# A nanobody against a strand and loops of ribosomal protein bL21

The site on bL21, a protein of the bacterial large ribosomal subunit, posed a largely polar problem. Acidic side chains, threonines and backbone groups lay among a few nonpolar residues, so a binder had to replace the hydrogen bonds they would otherwise make with water.

Target sequence: MYAIVEAGGKQHKVEVGQRVLVERIWPEAEAGTQVTFDRVLLVRTDQAVRLGNPTVAGATVKATVLRPLRGEKVIVFKKKRRKQYRRTKGHRQNLFEVRIDAIEA

Starting nanobody: QVQLQESGGGLVQAGGSLRLSCAASGRAISKLSIGWFRQAPGKEREFVTAISLRGGSTNYADSVKGRFTISRDNAKNTAYLQMNSLKPEDTAVYYCAGSNWYSLGPNGPYDYWGQGTQVTVSS

Here is the predicted structure of the unmutated complex.
Amino acid sequence: MYAIVEAGGKQHKVEVGQRVLVERIWPEAEAGTQVTFDRVLLVRTDQAVRLGNPTVAGATVKATVLRPLRGEKVIVFKKKRRKQYRRTKGHRQNLFEVRIDAIEA
Amino acid sequence: QVQLQESGGGLVQAGGSLRLSCAASGRAISKLSIGWFRQAPGKEREFVTAISLRGGSTNYADSVKGRFTISRDNAKNTAYLQMNSLKPEDTAVYYCAGSNWYSLGPNGPYDYWGQGTQVTVSS
């Protein structure tokens, strides 16, 4: 059984017990906070697939925030120039590591 | 035992304003996500708005955006629904709902429900 959820403009395939990195869509949450994914796009069981239009009605994915994370820093260089003229700083995504506790439809 | 009690409903003219209250007992409201739902006669209960636990994030149904505002006062252990520019189609029983989860959607989950308060908007 799995679900596909939309979080932070990205889709995530999730299964119960899985640890998933997602954007911080619960800004005041901290480690231990119980959260939900409200936008469930698909739920797959052994018997059926429920496809949302755009979301599956009545479906909820429950999770627990394990810890905040920052994503890996990304630095962009212009390789065709001798001098490095940086207009873009490296940036890191602010993420949560969450554990999927339940998929309820 | 967590209980929610709505108040502030009544009869109001179209274009008017009304403020609903949802008093919580048995738990600090700061530990609940709070939602407002409504049910008109002969219709299914529909989502109106929600505010996350701790109160940092909100969600509004399209039909009430710009007219309704959810808020909370943790010191009074109470959530509020300010309803402005009321229309006859806003006539319904309004329910306060609470969730132990950080939830802003119609699906919740919502673990606690009030008894409802009637809002009637006349033309």

All structures and binding outcomes here were computed, not measured. Numbering is sequential along each chain and follows no antibody scheme. Every substitution was made in the binder, and each variant was compared with the parent sequence, the best design up to that point.

## Leu53 to Phe, Gly56 to Asp and Trp101 to Tyr

In CDR2, Leu53 grazed target Glu28 and Thr33, and the Gly56 backbone hydrogen-bonded to Glu28. In CDR3, Trp101 lay against target Gln34, Val35, Thr36 and Lys62. With all three substitutions introduced, the predicted verdict was improvement, and this became the parent sequence.

Tyr101 kept that packing, and the backbone of binder residues 53 to 55 gained bonds to Glu28. These may have outweighed the losses, which included Arg54's salt bridge to target Glu30, but no single substitution could be credited.

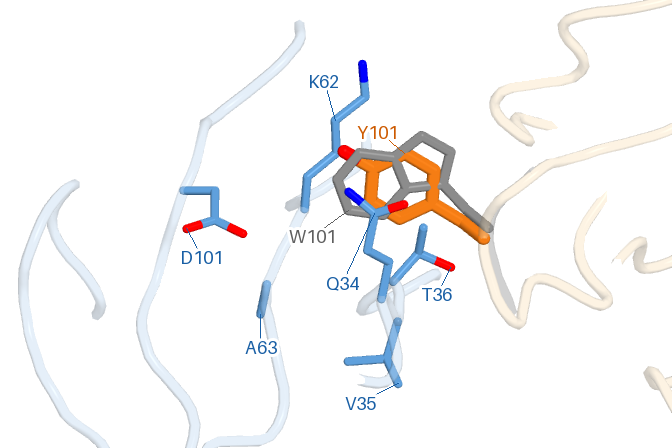
Trp101 to Tyr beside target Gln34, Val35, Thr36 and Lys62, with the old side chain gray, the new one orange and the target blue. Each close-up shows one of several predicted models, with close polar atoms joined by dashes; only those that persist from model to model count as bonds in the text.

## Tyr102 to Gly and Leu104 to Ile

In CDR3, Tyr102 rested on target Trp26, Pro27, Glu28 and Val35 and paired its backbone with Gln34 and Thr36, while Leu104 brushed target Asp38. The predicted hold after the change was far looser. No reliable binding geometry emerged, plausibly because glycine removed the packing and made the paired backbone more flexible.

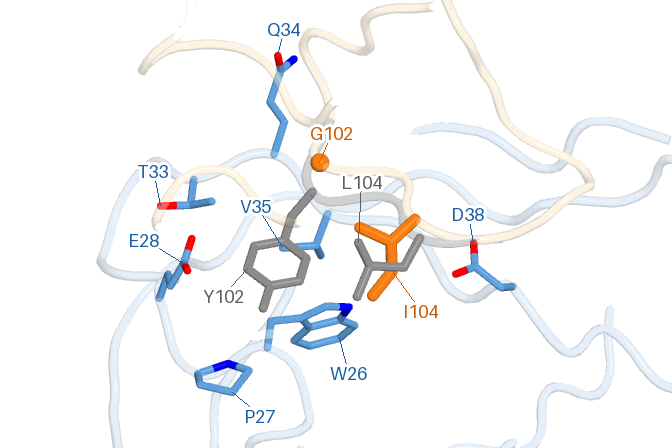
Tyr102 to Gly and Leu104 to Ile, laid onto the parent's pose near target Trp26, Val35 and Asp38.

## Ser52 to Tyr and Asp56 to Glu

Ser52 and the Asp56 backbone, both in CDR2, hydrogen-bonded to target Glu28. Modelling the pair suggested poorer binding. Tyr52 only skimmed target Thr33, Glu56 found no lasting contact, and binder Phe53 and Arg54 lost their bonds to Glu28, as though the loop no longer fitted around it.

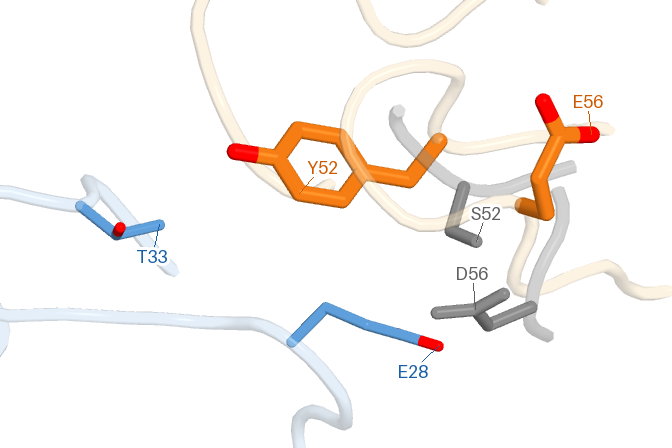
Ser52 to Tyr and Asp56 to Glu near target Glu28 and Thr33.

## Leu32 to Tyr

Leu32, in CDR1, had no persistent contact with the target. Tyrosine was predicted to make the binder more potent and was carried forward.

It made no steady contact either. Binder Ser103 gained a hydrogen bond to target Asp38 while Gly108 lost one to target Thr60, an exchange that left the gain unexplained.

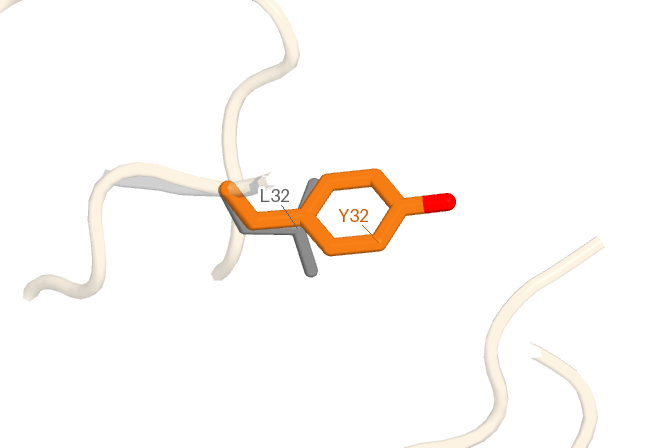
Leu32 to Tyr, with no target residue close enough to draw.

## Asp56 to Tyr and Ser103 to Val

Asp56 bonded to target Glu28 through its backbone but also held a negative charge beside it. Ser103, in CDR3, hydrogen-bonded to target Thr36 and Asp38. In predicted binding the variant was improved, and it became the parent sequence.

Tyr56 kept the backbone bond and packing, whereas Val103 made only glancing contact and binder Gly105 lost its bond to Asp38. Relief of charge repulsion was a likely contributor, although the substitutions were not separated.

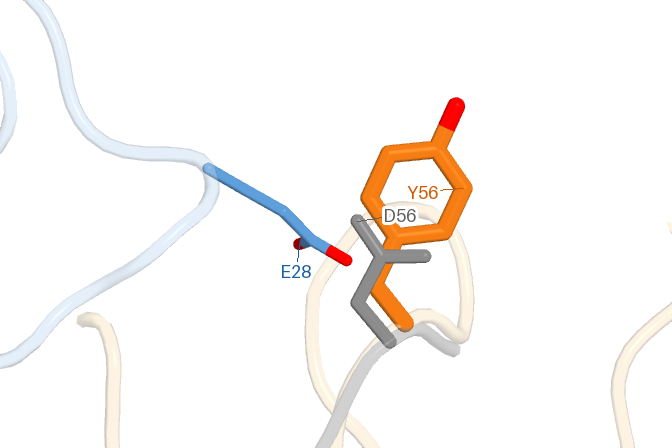
Asp56 to Tyr beside target Glu28.

## Ser52 to Lys

The small Ser52 hydrogen-bonded to target Glu28. Lysine there gave a far looser predicted binder than the parent sequence, with no convincing placement on the target. Its charge complemented glutamate, so length or the missing hydroxyl was the likelier problem.

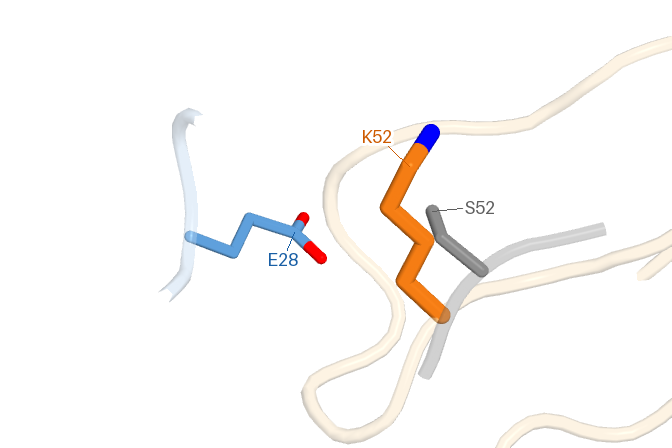
Ser52 to Lys beside target Glu28.

## Asn107 to Glu

Asn107, in CDR3, sat against target Gly58 and hydrogen-bonded to the Ala59 backbone. With glutamate introduced, the computed verdict was severe impairment.

Glu107 held no steady contact, and binder Tyr102 lost a backbone bond to target Thr36. An amide can donate a hydrogen bond and a carboxylate cannot, which may explain the difference.

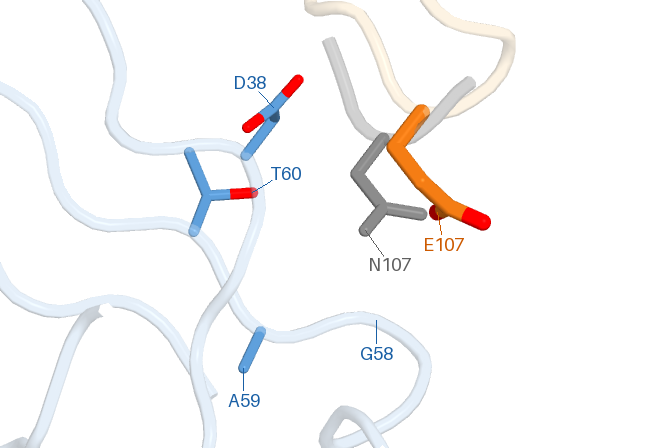
Asn107 to Glu near target Asp38, Gly58, Ala59 and Thr60.

## Ser57 to Asn

Ser57, in CDR2, made only light contact with target Pro27 and Glu28. With asparagine, the modelled hold was much looser.

Asn57 touched them just as lightly, but binder Gly55 and Tyr102 lost backbone bonds and Asn107 lost its packing on target Gly58. The cost appeared indirect, perhaps arising through loop shape.

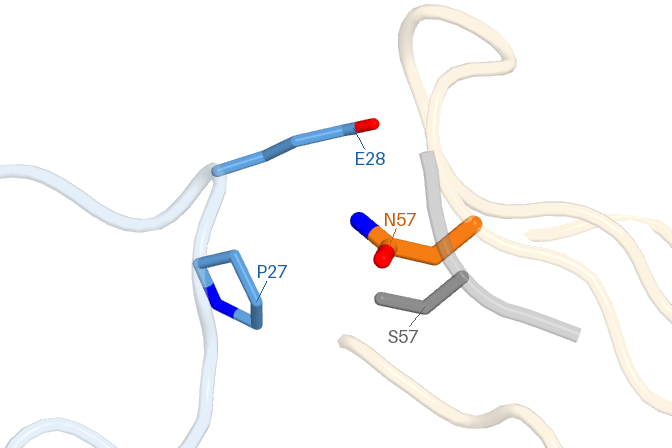
Ser57 to Asn beside target Pro27 and Glu28.

## Phe53 to Asn and Tyr101 to Trp

Phe53 leaned on target Thr33 and bonded through its backbone to Glu28. Tyr101 covered target Gln34 to Thr36 and Lys62, hydrogen-bonding to Gln34. The calculation suggested much poorer binding for this pair.

Asn53 scarcely reached Glu28, and Trp101 kept the packing without the hydrogen bond. Either loss could have mattered.

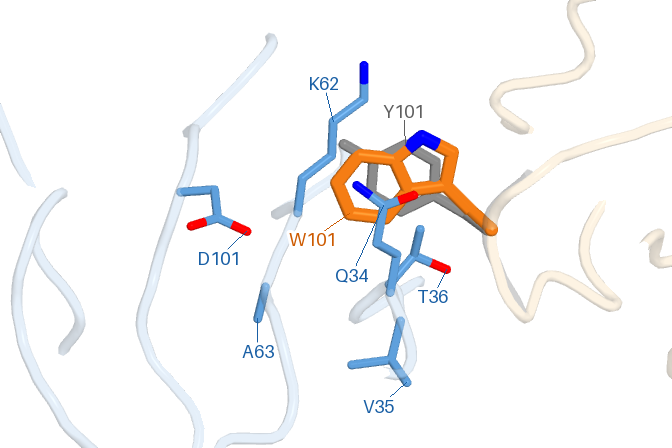
Tyr101 to Trp against target Gln34, Val35, Thr36 and Lys62.

## Arg54 to Tyr and Tyr102 to Arg

The Arg54 backbone in CDR2 bonded to target Glu28, while Tyr102 covered the patch around target Trp26 and Val35. The substitutions were expected to render the binder far less potent. No dependable complex was found. Arginine may have suited that nonpolar patch poorly, though Tyr54 could have contributed.

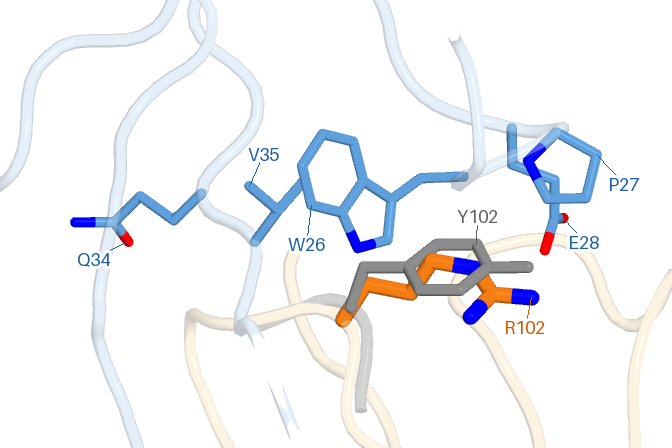
Tyr102 to Arg near target Trp26, Pro27, Glu28 and Val35.

## Ser52 to Lys, Ser57 to Leu and Tyr102 to Leu

Ser52 bonded to target Glu28, Ser57 grazed it, and Tyr102 lay on the neighbouring patch. Predicted binding was greatly impaired, and the binder's position became uncertain. Lys52 alone had done the same, so this said little about either leucine.

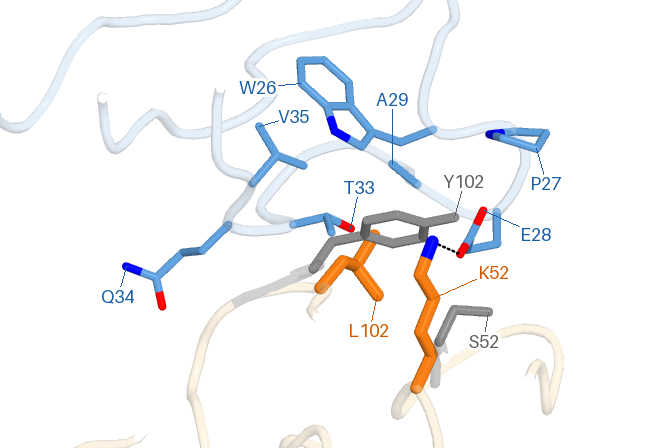
Tyr102 to Leu and Ser52 to Lys near target Trp26, Glu28 and Val35.

## Tyr102 to Gly

Tyr102, which contacted target Trp26, Pro27, Glu28 and Val35, was now replaced by glycine alone. The result was a far looser computed binder than the parent sequence, without a trustworthy pose. Glycine can still make backbone bonds, so the side chain's packing or its restraint on the backbone seemed necessary.

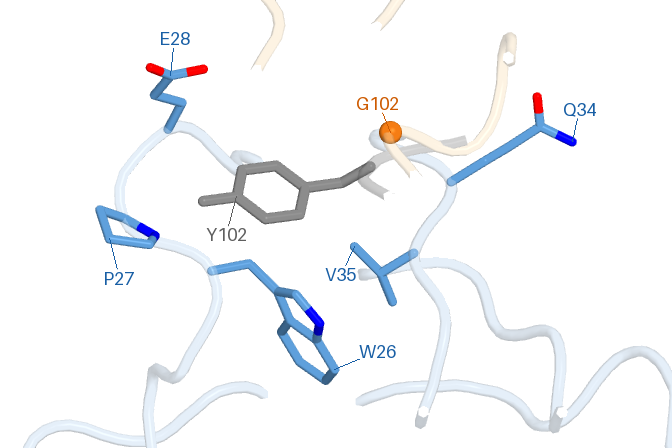
Tyr102 to Gly, laid onto the parent's pose beside target Trp26, Pro27, Glu28 and Val35.

## Tyr56 to Gly, Tyr102 to Arg and Val103 to Tyr

Tyr56 lay against target Glu28, Tyr102 covered target Trp26 and Val35, and Val103 skimmed target Thr36 and Asp38. With these substitutions, the predicted verdict was a large impairment. No reliable docking remained. Lost aromatic packing was a plausible cause, but the three effects could not be disentangled.

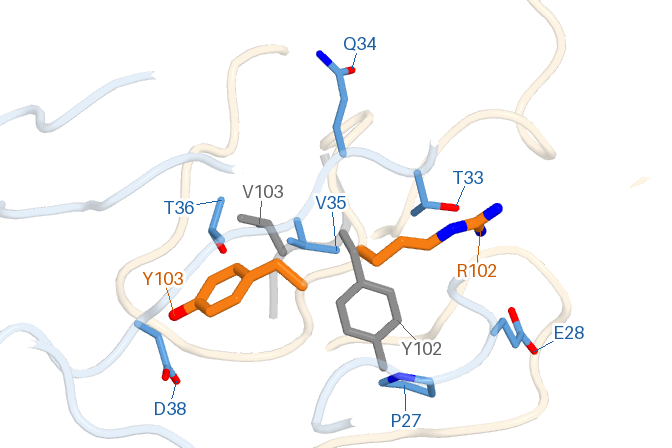
Tyr102 to Arg and Val103 to Tyr near target Glu28, Val35, Thr36 and Asp38.

## Pro109 to Glu

Pro109, in CDR3, rested against target Lys62. With glutamate, the expected hold was far looser. The model settled on no clear complex despite the chance of a salt bridge, suggesting that proline's packing or rigidity mattered more.

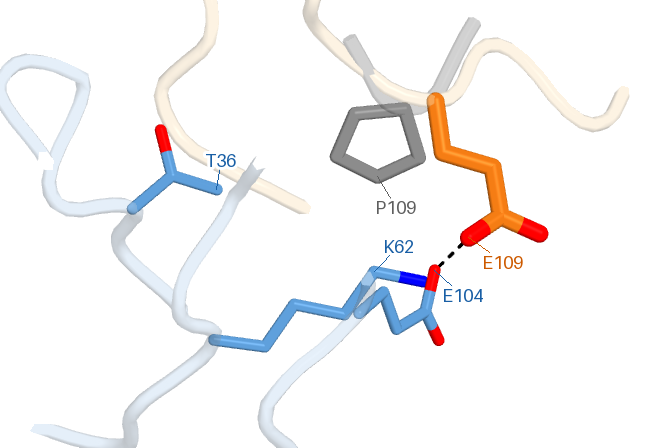
Pro109 to Glu near target Thr36, Lys62 and Glu104.

## Phe53 to Leu

Phe53 contacted target Thr33 and made a backbone bond to Glu28. Modelling leucine suggested much poorer binding.

The backbone bond survived, but the Thr33 packing went, and binder Asn107 let go of target Gly58 and Ala59. The ring may have helped seat the whole binder.

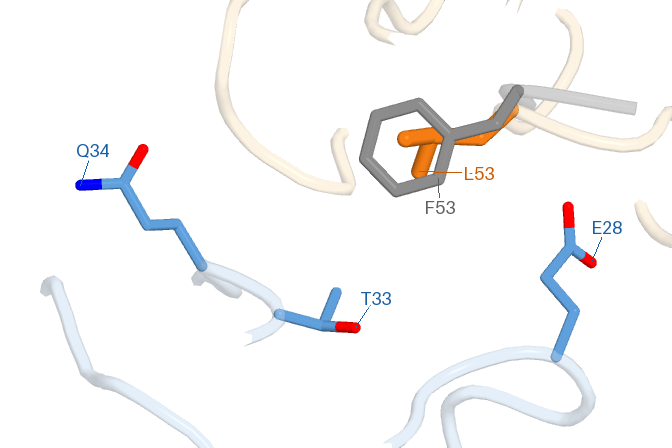
Phe53 to Leu near target Glu28, Thr33 and Gln34.

## Phe53 to Leu and Tyr56 to Ala

Phe53 and Tyr56 lay against target Thr33 and Glu28, respectively. Replacing both was predicted to leave the binder far less potent.

Both backbones still bonded to Glu28, and Ala56 still touched it. The losses largely repeated those of Leu53 alone, leaving alanine's share unclear.

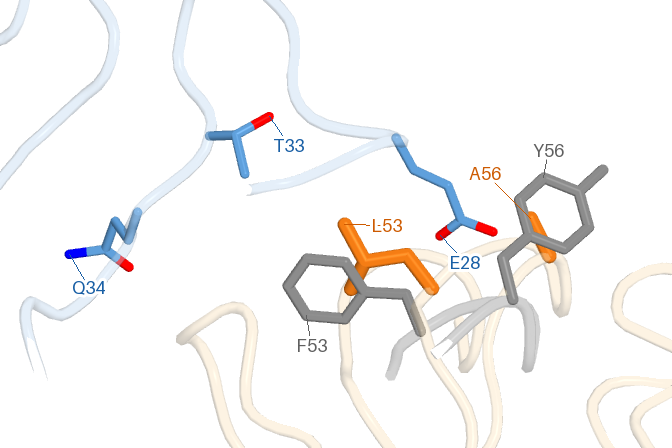
Phe53 to Leu and Tyr56 to Ala near target Glu28, Thr33 and Gln34.

## Ser52 to Arg

Arginine replaced the serine that hydrogen-bonded to target Glu28. Computed binding was heavily impaired, with no credible arrangement of the chains. Together with the lysine and tyrosine variants, this pointed to a position with little room.

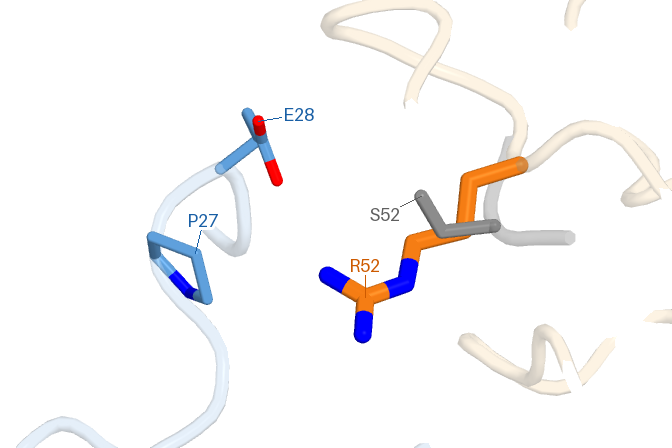
Ser52 to Arg beside target Pro27 and Glu28.

## Arg54 to Ala, Tyr102 to Asp and Leu104 to Phe

The Arg54 backbone bonded to target Glu28, Tyr102 covered target Trp26 and Val35, and Leu104 brushed target Asp38. The three substitutions gave a far looser predicted hold and no well-defined complex. A carboxylate on a nonpolar patch beside Glu28 was a likely liability, although its effect was not isolated.

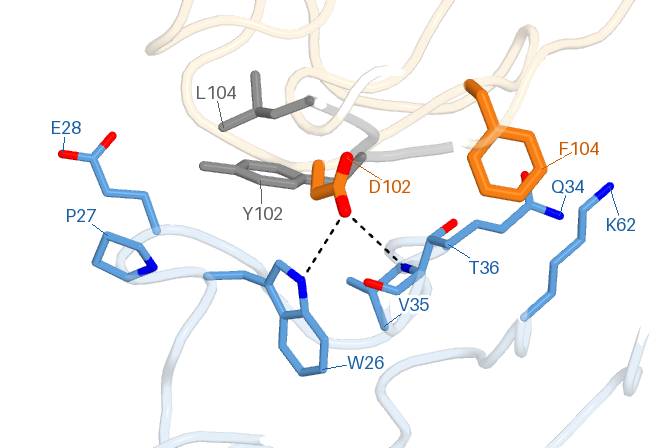
Tyr102 to Asp and Leu104 to Phe near target Trp26, Glu28, Val35 and Thr36.

## Tyr102 to Ile

Tyr102 spanned target Trp26, Pro27, Glu28 and Val35, with backbone bonds to Gln34 and Thr36. Isoleucine gave a tighter predicted binder than the parent sequence and was kept.

Ile102 retained Trp26 and Val35, exchanged Pro27 and Glu28 for Ala29 and Thr33, and paired backbone to backbone with both Gln34 and Thr36. Binder Tyr56 picked up target Pro27 and Leu104 bonded to target Asp38, although Phe53 left Thr33. A β-branched hydrocarbon probably suited both the nonpolar patch and the extended backbone.

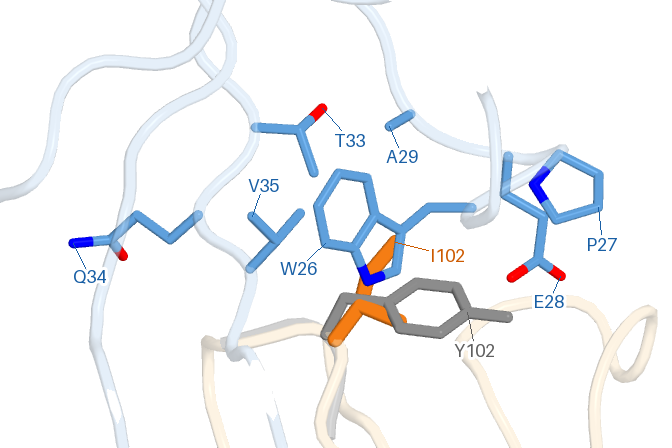
Tyr102 to Ile near target Trp26, Ala29, Thr33 and Val35.

## The resulting design and what the site favors

The best design carried Tyr32, Phe53, Tyr56, Tyr101, Ile102 and Val103. It was predicted to bind far better than the starting nanobody, through a confidently modelled interface.

Final nanobody: QVQLQESGGGLVQAGGSLRLSCAASGRAISKYSIGWFRQAPGKEREFVTAISFRGYSTNYADSVKGRFTISRDNAKNTAYLQMNSLKPEDTAVYYCAGSNYIVLGPNGPYDYWGQGTQVTVSS

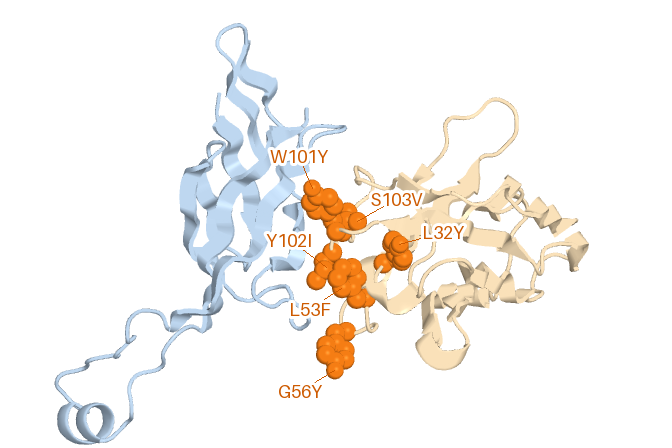
The whole final complex, with the target pale blue, the binder pale orange and the side chains that differ from the start as orange spheres.

The predictions favored a CDR2 that cradled target Glu28 with a small serine at 52 and the backbone of residues 53 to 56. They preferred phenylalanine to leucine at 53 and serine to asparagine at 57, and probably an uncharged side chain at 56. Tyrosine at 32 helped without steady contact.

In CDR3, they favored a nonpolar side chain at 102, with isoleucine the best tried, covering target Trp26 and Val35 while its backbone paired with the target strand. Around it, the aromatic Tyr101 and the rigid Pro109 lay against target Lys62, and the Asn107 amide bonded to the backbone of target Ala59. They disfavored bulk at 52, glycine and probably charge at 102, and glutamate at 107 or 109. Placing an opposite charge near target Glu28 or Lys62 did not make up for losing a residue that already fitted.